Fitting a nanobody to endoribonuclease YbeY

This site on YbeY, from the Bacteroidota/Chlorobiota group, mixes aromatic rings, charged side chains and an exposed strand edge. A binder must cover the rings and pair with the backbone without burying charges that have no partner.

Target: MFQFFNTTKLEFPVAETTINELINLFIQRHSCTIEFIEIVLVDEIEIRRINSEYLKRDYITDIISFHYHEESESVDSLNRTCLEGTIYCCLPRIIEQSRELNVKLHTECLRILVHGLLHIFGFDDSTEQQKKIMTMEEDAIIQQIILE

Starting nanobody: DVQLVESGGGLVQAGGSLRLSCAASGFGPRLIMQYWGRQAPGKGREWVSGINDVLGQKAYASSVKGRFTISRDNAKNTLYLQMNNLKPEDTALYYCVKMSPVPFGSGSRESALAYWGQGTQVTVSS

The predicted pose of the binder on its target:
Amino acid sequence: MFQFFNTTKLEFPVAETTINELINLFIQRHSCTIEFIEIVLVDEIEIRRINSEYLKRDYITDIISFHYHEESESVDSLNRTCLEGTIYCCLPRIIEQSRELNVKLHTECLRILVHGLLHIFGFDDSTEQQKKIMTMEEDAIIQQIILE
Amino acid sequence: DVQLVESGGGLVQAGGSLRLSCAASGFGPRLIMQYWGRQAPGKGREWVSGINDVLGQKAYASSVKGRFTISRDNAKNTLYLQMNNLKPEDTALYYCVKMSPVPFGSGSRESALAYWGQGTQVTVSS
Repeated sequence: MFQFFNTTKLEFPVAETTINELINLFIQRHSCTIEFIEIVLVDEIEIRRINSEYLKRDYITDIISFHYHEESESVDSLNRTCLEGTIYCCLPRIIEQSRELNVKLHTECLRILVHGLLHIFGFDDSTEQQKKIMTMEEDAIIQQIILE
Repeated sequence: DVQLVESGGGLVQAGGSLRLSCAASGFGPRLIMQYWGRQAPGKGREWVSGINDVLGQKAYASSVKGRFTISRDNAKNTLYLQMNNLKPEDTALYYCVKMSPVPFGSGSRESALAYWGQGTQVTVSS
């Protein structure tokens, strides 16, 4: 089950059909399934509130992703992993970030969505090596979407 | 700790209505998300309807859209499911799930704990 909510006045550059394609490519690549994924587009005030209230951080960020797990469970295995989580996306920050990086907004939005799914799946980017791995995984999905 | 208690299930004739409640206790004022799931005998779990913390955005499975209405009373810390025009295929154990963030801020990967109620049985007779 996948749900997309836009709580802002801005139009998200990636169509829901493309988001579905992205998710399908992701689950095929990682041999996983989707129990429930929620993507919530929020403004800067709301992302800062979520960061502050839930994570005790007081700054605006492009994405916050939560993977869901039961209290008695540890991180699941890669194979047959059932994804469940919420991805909060701050489009105004993503727009600013795409300009800073000199990349197309559509491409940056795709990257942010794959990034969120990778976190829900179990990837981390705390180290430079982990960041390289996540970037490679992001590129793989993005290239397939762009070539279509 | 967090406790979720469902109520409002029962036996009802097709076309009837029921209102489920999920009372939460022992948690903070905000949630990432709450939802109702259901499980019919011999079937897997089915996500039914959810409500998030961002402006109370609501979602419904296609099988219940237009018949079920989710709502939340923040003051009572209670999630509701109004079920109208019930059908025999709605027969299931209905359970609520609450996602609470874990304040663990290392890296960019965040997690939330899922808390489950024991469920309330809904049986729809033809």

Structures and outcomes alike are computed, with each effect resting on how a predicted interface is rated. Numbering is sequential along each chain, not by an antibody scheme. Binder residues are spelled out, and three-letter names always denote the target's. Each mutant is built on and compared with the template, the best design so far.

1. Isoleucine 32 to valine and methionine 33 to arginine both alter CDR1. The isoleucine rests against Tyr54, Phe66, Tyr68, Thr86 and Tyr88, the methionine against Phe36. The swaps render the binder less sticky in prediction. Valine keeps only Tyr54 and Tyr88, while arginine leaves Phe36 for a salt bridge with Glu38, which apparently cannot repay the lost packing.

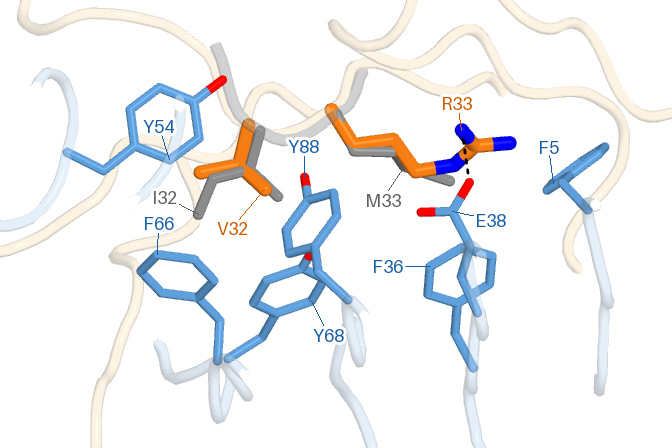
Isoleucine 32 to valine and methionine 33 to arginine near Phe36, Glu38 and Tyr54, with old side chains gray, new ones orange and target residues blue. These views use one predicted model apiece and draw its polar contacts as dashes; the discussion ignores those that don't recur across predictions.

2. Methionine 33 to histidine comes with methionine 99 to tyrosine in CDR3. The methionines touch Phe36 and Tyr68, respectively. Predicted affinity goes down. Both contacts survive, and histidine adds a hydrogen bond to Glu38, tyrosine one to Glu84, so the contacts do not explain the loss.

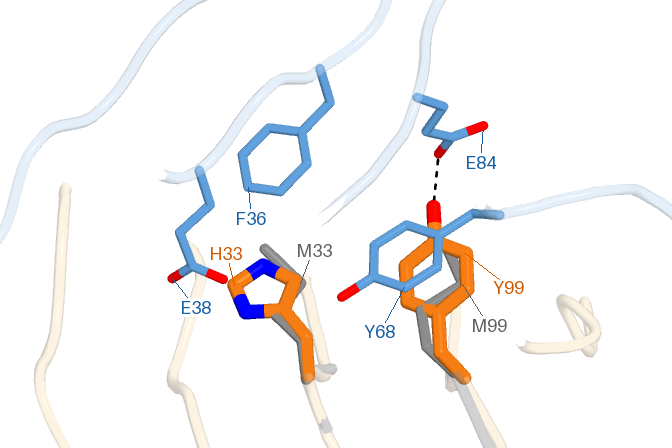
Methionine 33 to histidine and methionine 99 to tyrosine, with Phe36, Glu38, Tyr68 and Glu84.

3. Methionine 33 to lysine and serine 111 to lysine, in CDR3, replace residues lying on Phe36 and His67. This mutant is dropped, with far weaker predicted binding. No reliable pose emerges. Two new charges may be costly to bury, but neither can be singled out.

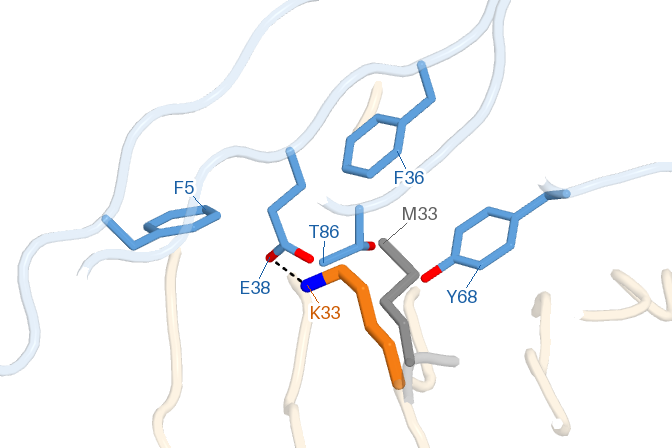
Methionine 33 to lysine, near Phe36, Glu38 and Tyr68.

4. Asparagine 52 to tryptophan, in CDR2, accompanies serine 111 to aspartate. The asparagine hydrogen-bonds to Glu38, and the serine touches His67. My read of the prediction is a large loss in affinity. The model cannot place the binder with confidence; tryptophan may be too bulky for asparagine's slot, though aspartate could also contribute.

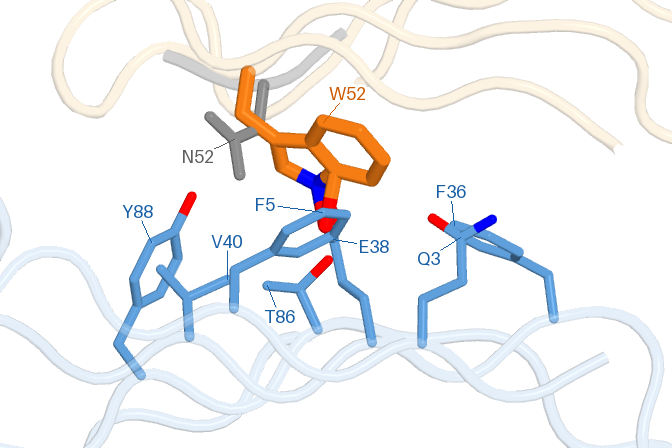
Asparagine 52 to tryptophan, near Phe36, Glu38 and Tyr88.

5. Isoleucine 32 to asparagine is paired with arginine 109 to histidine in CDR3. The isoleucine sits among aromatic rings, while the arginine hydrogen-bonds to His67 and the His119 backbone. The modelled binder becomes far less sticky. Its pose is uncertain, perhaps because an amide suits the rings poorly and histidine lacks arginine's reach.

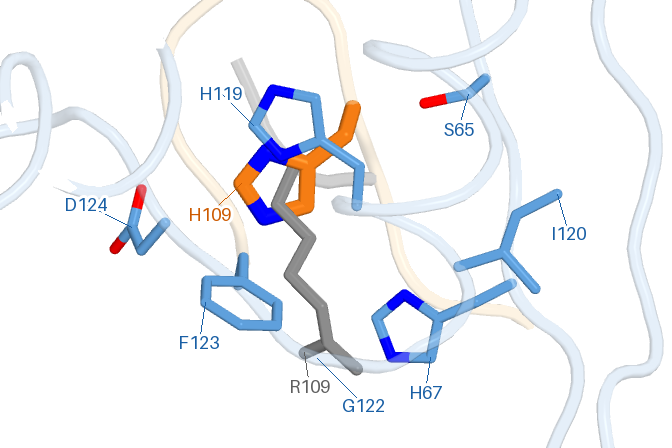
Arginine 109 to histidine, near His67, His119 and Asp124.

6. Aspartate 53 to tryptophan, in CDR2, joins alanine 114 to tyrosine, in CDR3. The aspartate forms a salt bridge with Arg49 and a hydrogen bond with Tyr54; the alanine pairs backbone to backbone with His69. Computed affinity falls sharply. With no dependable pose, crowding by either large ring is only a guess.

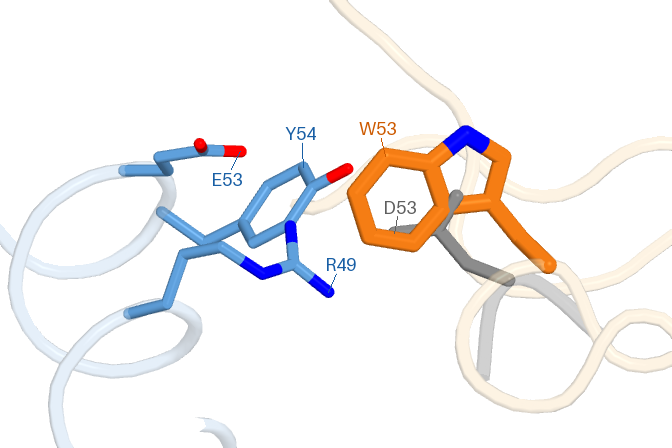
Aspartate 53 to tryptophan, with Arg49, Glu53 and Tyr54.

7. Serine 108 to threonine and leucine 113 to tryptophan both change CDR3. The serine hydrogen-bonds to Asp125, and the leucine lies on His69 and Glu71. The mutant is set aside, as it is expected to bind worse. Threonine adds a bond to His119 and tryptophan reaches Glu70 and Val75. However, arginine 109 loses its bond to the His119 backbone and framework arginine 45 its bridge to Glu70, suggesting that the gains displace neighbors.

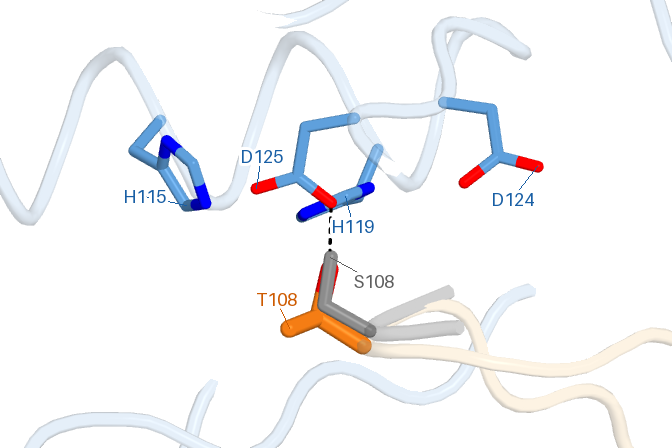
Serine 108 to threonine, near His119, Asp124 and Asp125.

8. Serine 111 to lysine and alanine 114 to tyrosine now appear together, where the old residues meet His67 and the His69 backbone. I read the prediction as a loss in affinity. No trustworthy pose results, though larger side chains might disturb the pairing with the target's strand.

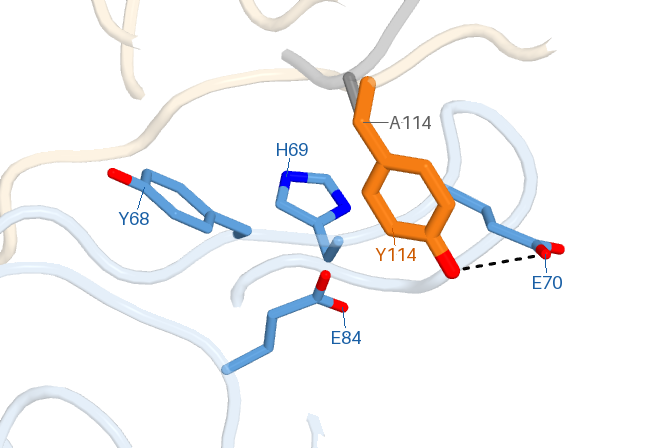
Alanine 114 to tyrosine, near Tyr68, His69 and Glu70.

9. Isoleucine 32 to serine and leucine 113 to valine shorten the side chains facing the aromatic cluster and the His69 and Glu71 pair. They leave the binder less sticky in the model. Serine only grazes Tyr54, and valine retains just Glu71. Lost nonpolar packing is the likely cost.

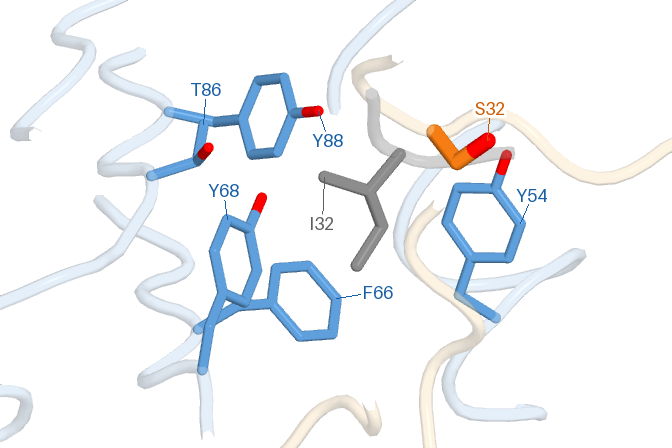
Isoleucine 32 to serine, among Tyr54, Phe66, Tyr68 and Tyr88.

10. Isoleucine 32 to glutamate and arginine 109 to valine replace one residue covering aromatic rings and another bonded to His67 and His119. The affinity forecast points down. The pose is unresolved; plausibly glutamate dislikes burial among rings, and valine has no side-chain hydrogen bonds to offer.

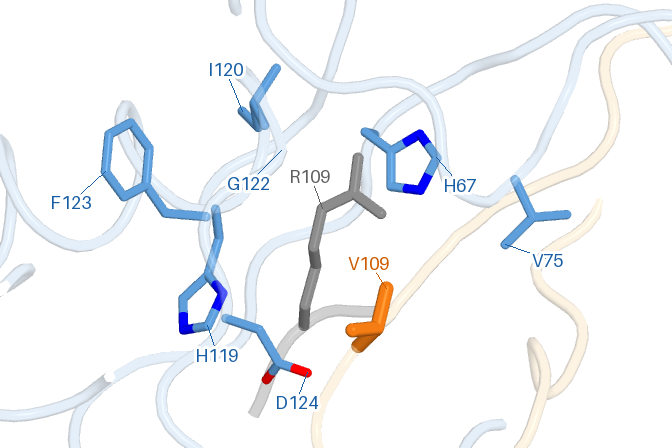
Arginine 109 to valine, near His67, His119 and Asp124.

11. Isoleucine 32 to valine returns, with serine 108 to asparagine. The old residues contact the aromatic cluster and Asp125. This mutant is a keeper, predicted to bind far better, and becomes the template. Valine covers Tyr54, Phe66 and Tyr68, while asparagine keeps the Asp125 bond and adds one through its backbone to Asp124. CDR2 also shifts: aspartate 53 releases Arg49 and Tyr54, but asparagine 52 gains Tyr88 and the backbone of valine 54 bonds to Arg49. Better overall seating may explain the gain. Since valine 32 also appears in mutant 1, its partner swap evidently matters.

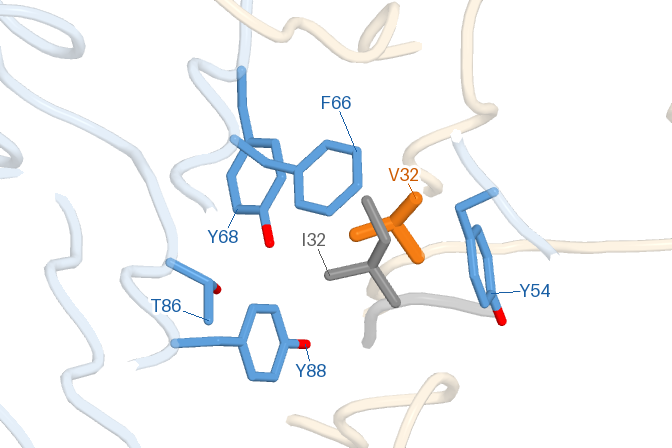
Isoleucine 32 to valine, among Tyr54, Phe66, Tyr68 and Tyr88.

12. Asparagine 52 to tyrosine is combined with leucine 113 to valine. The asparagine now bonds to both Glu38 and Tyr88, and the leucine still touches His69 and Glu71. My reading is a steep predicted loss in affinity. No convincing pose forms, as with tryptophan at 52, hinting that rings fit badly there, although valine 113 may share the blame.

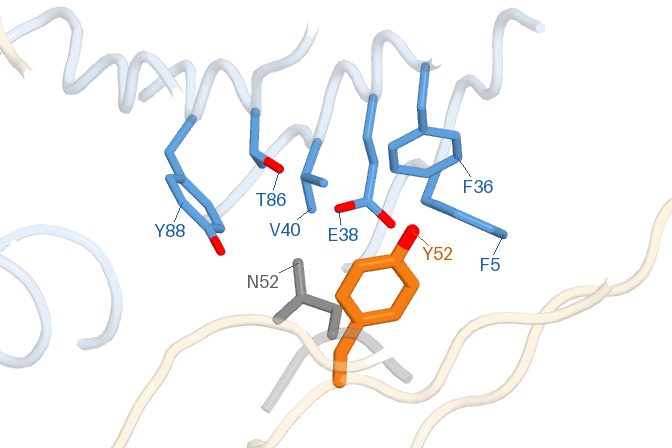
Asparagine 52 to tyrosine, laid onto the template's pose near Glu38 and Tyr88.

13. Methionine 33 to tyrosine comes with valine 54 to isoleucine in CDR2. The methionine touches Phe36 and Tyr68; the valine touches Ile50, Tyr54 and Tyr88 and bonds through its backbone to Arg49. The swaps make the binder stickier in prediction, and both enter the template. Those contacts persist, with tyrosine adding Glu38 and isoleucine adding Phe66. Together they probably cover the aromatic surface more fully.

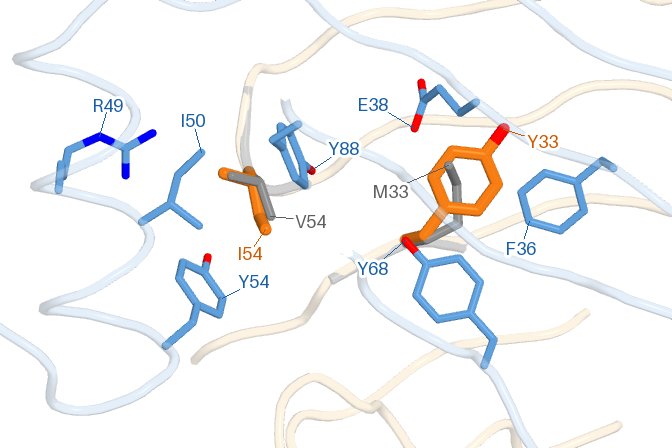
Valine 54 to isoleucine and methionine 33 to tyrosine, with Phe36, Glu38, Ile50 and Tyr88.

14. Tyrosine 35 to phenylalanine, in CDR1, accompanies glutamate 110 to glycine, in CDR3. The tyrosine lies on Phe36 and hydrogen-bonds to Glu84. The glutamate bridges to Arg57, touches Leu55 and Ile64, and bonds to the strand backbone. Modelled affinity drops steeply. Phenylalanine makes no lasting contact, and glycine keeps only backbone bonds to Ser65 and His67. The missing hydroxyl, a floppier loop, or both could be responsible.

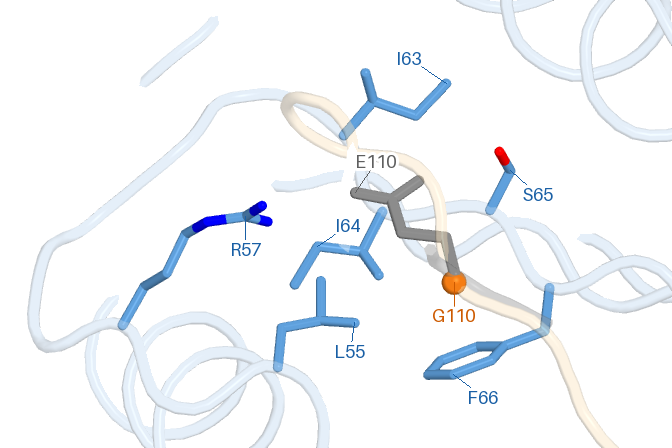
Glutamate 110 to glycine, near Arg57, Ser65 and Phe66.

15. Glutamine 57 to isoleucine, in CDR2, and proline 101 to phenylalanine, in CDR3, replace residues touching Phe5 and Tyr54. The prediction shows no real gain or loss, so the template stands. Isoleucine keeps Phe5, and phenylalanine extends to Leu55 and Phe66. Valine 32 meanwhile loses Phe66, so the packing may simply be redistributed.

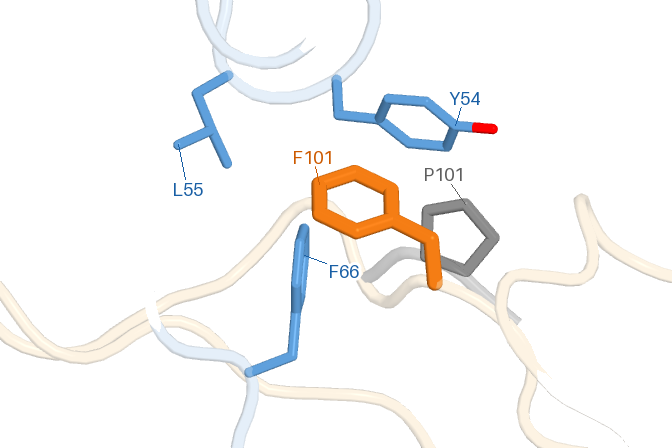
Proline 101 to phenylalanine, with Tyr54, Leu55 and Phe66.

16. Glutamine 57 to leucine is paired with glutamate 110 to alanine, changing the Phe5 contact and the partner of Arg57. My read is a predicted gain in affinity, and both swaps join the template. Leucine spreads across Phe5, Thr7 and Val40. Alanine pairs with the Ser65 and His67 backbone and touches Phe66, while Arg57 finds new partners in glycine 107 and asparagine 108. The salt bridge thus looks dispensable, which casts more suspicion on phenylalanine 35 or glycine's flexibility in mutant 14.

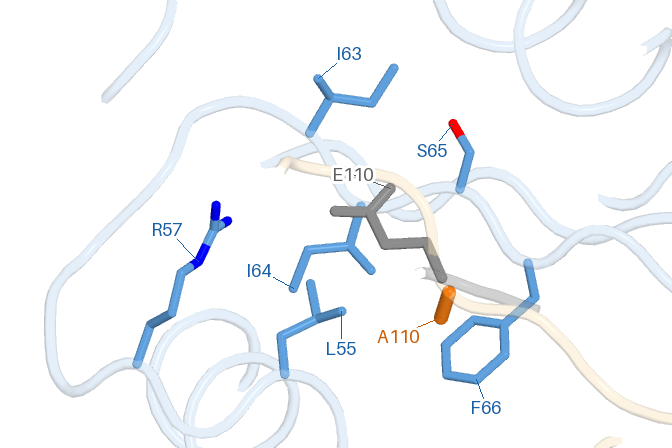
Glutamate 110 to alanine, near Arg57, Ser65 and Phe66.

17. Tyrosine 35 to isoleucine comes with leucine 55 to methionine in CDR2. The tyrosine contacts Phe36 and Glu84, the leucine Glu46 and Tyr88. The binder turns less sticky in the model, and the template is unchanged. Methionine adds Thr7 and Val42, but isoleucine keeps only Phe36. As with phenylalanine 35, the Glu84 hydrogen bond disappears, making it a likely cause.

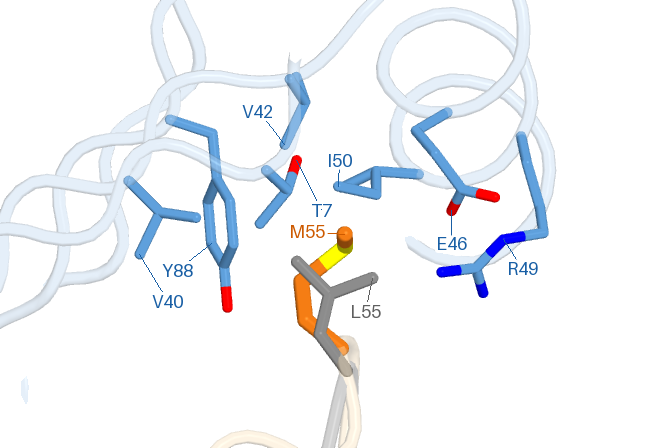
Leucine 55 to methionine, near Thr7, Val42, Glu46 and Tyr88.

The best design overall is mutant 16, which carries the swaps from mutants 11 and 13 as well as its own. Its interface is modelled with confidence, and it is predicted to bind far better than the starting nanobody.

Final design: DVQLVESGGGLVQAGGSLRLSCAASGFGPRLVYQYWGRQAPGKGREWVSGINDILGLKAYASSVKGRFTISRDNAKNTLYLQMNNLKPEDTALYYCVKMSPVPFGSGNRASALAYWGQGTQVTVSS

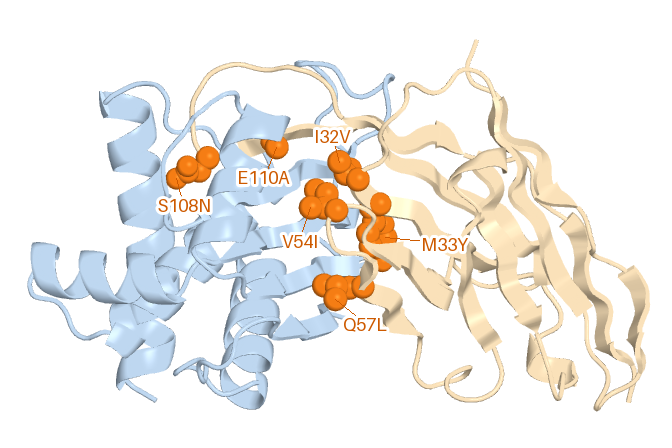
The final complex, with the target pale blue, the binder pale orange and side chains that differ from the start as orange spheres.

Because every swap comes with a partner, preferences at single positions remain inferences. The predictions favor nonpolar cover for the target's Tyr54, Phe66, Tyr68 and Tyr88, supplied by valine 32 and isoleucine 54, with tyrosine 33 over Phe36 and leucine 57 over Phe5 and Val40. They also favor particular hydrogen bonds: tyrosine 35 to Glu84, and compact asparagine 52 to Glu38 and Tyr88.

In CDR3, the favored arrangement pairs small residues, alanines 110, 112 and 114, with the backbone of Ser65, His67 and His69. Asparagine 108 bonds to Arg57 and Thr61, arginine 109 reaches Asp124, and leucine 113 covers His69 and Glu71.

The predictions argue against polar or charged residues at 32, basic ones at 33, large rings at 52, 53 or 114, charges at 111, and losing tyrosine 35's hydroxyl or arginine 109's reach. Extra contacts alone are no guarantee of a predicted gain, especially when neighbors lose theirs.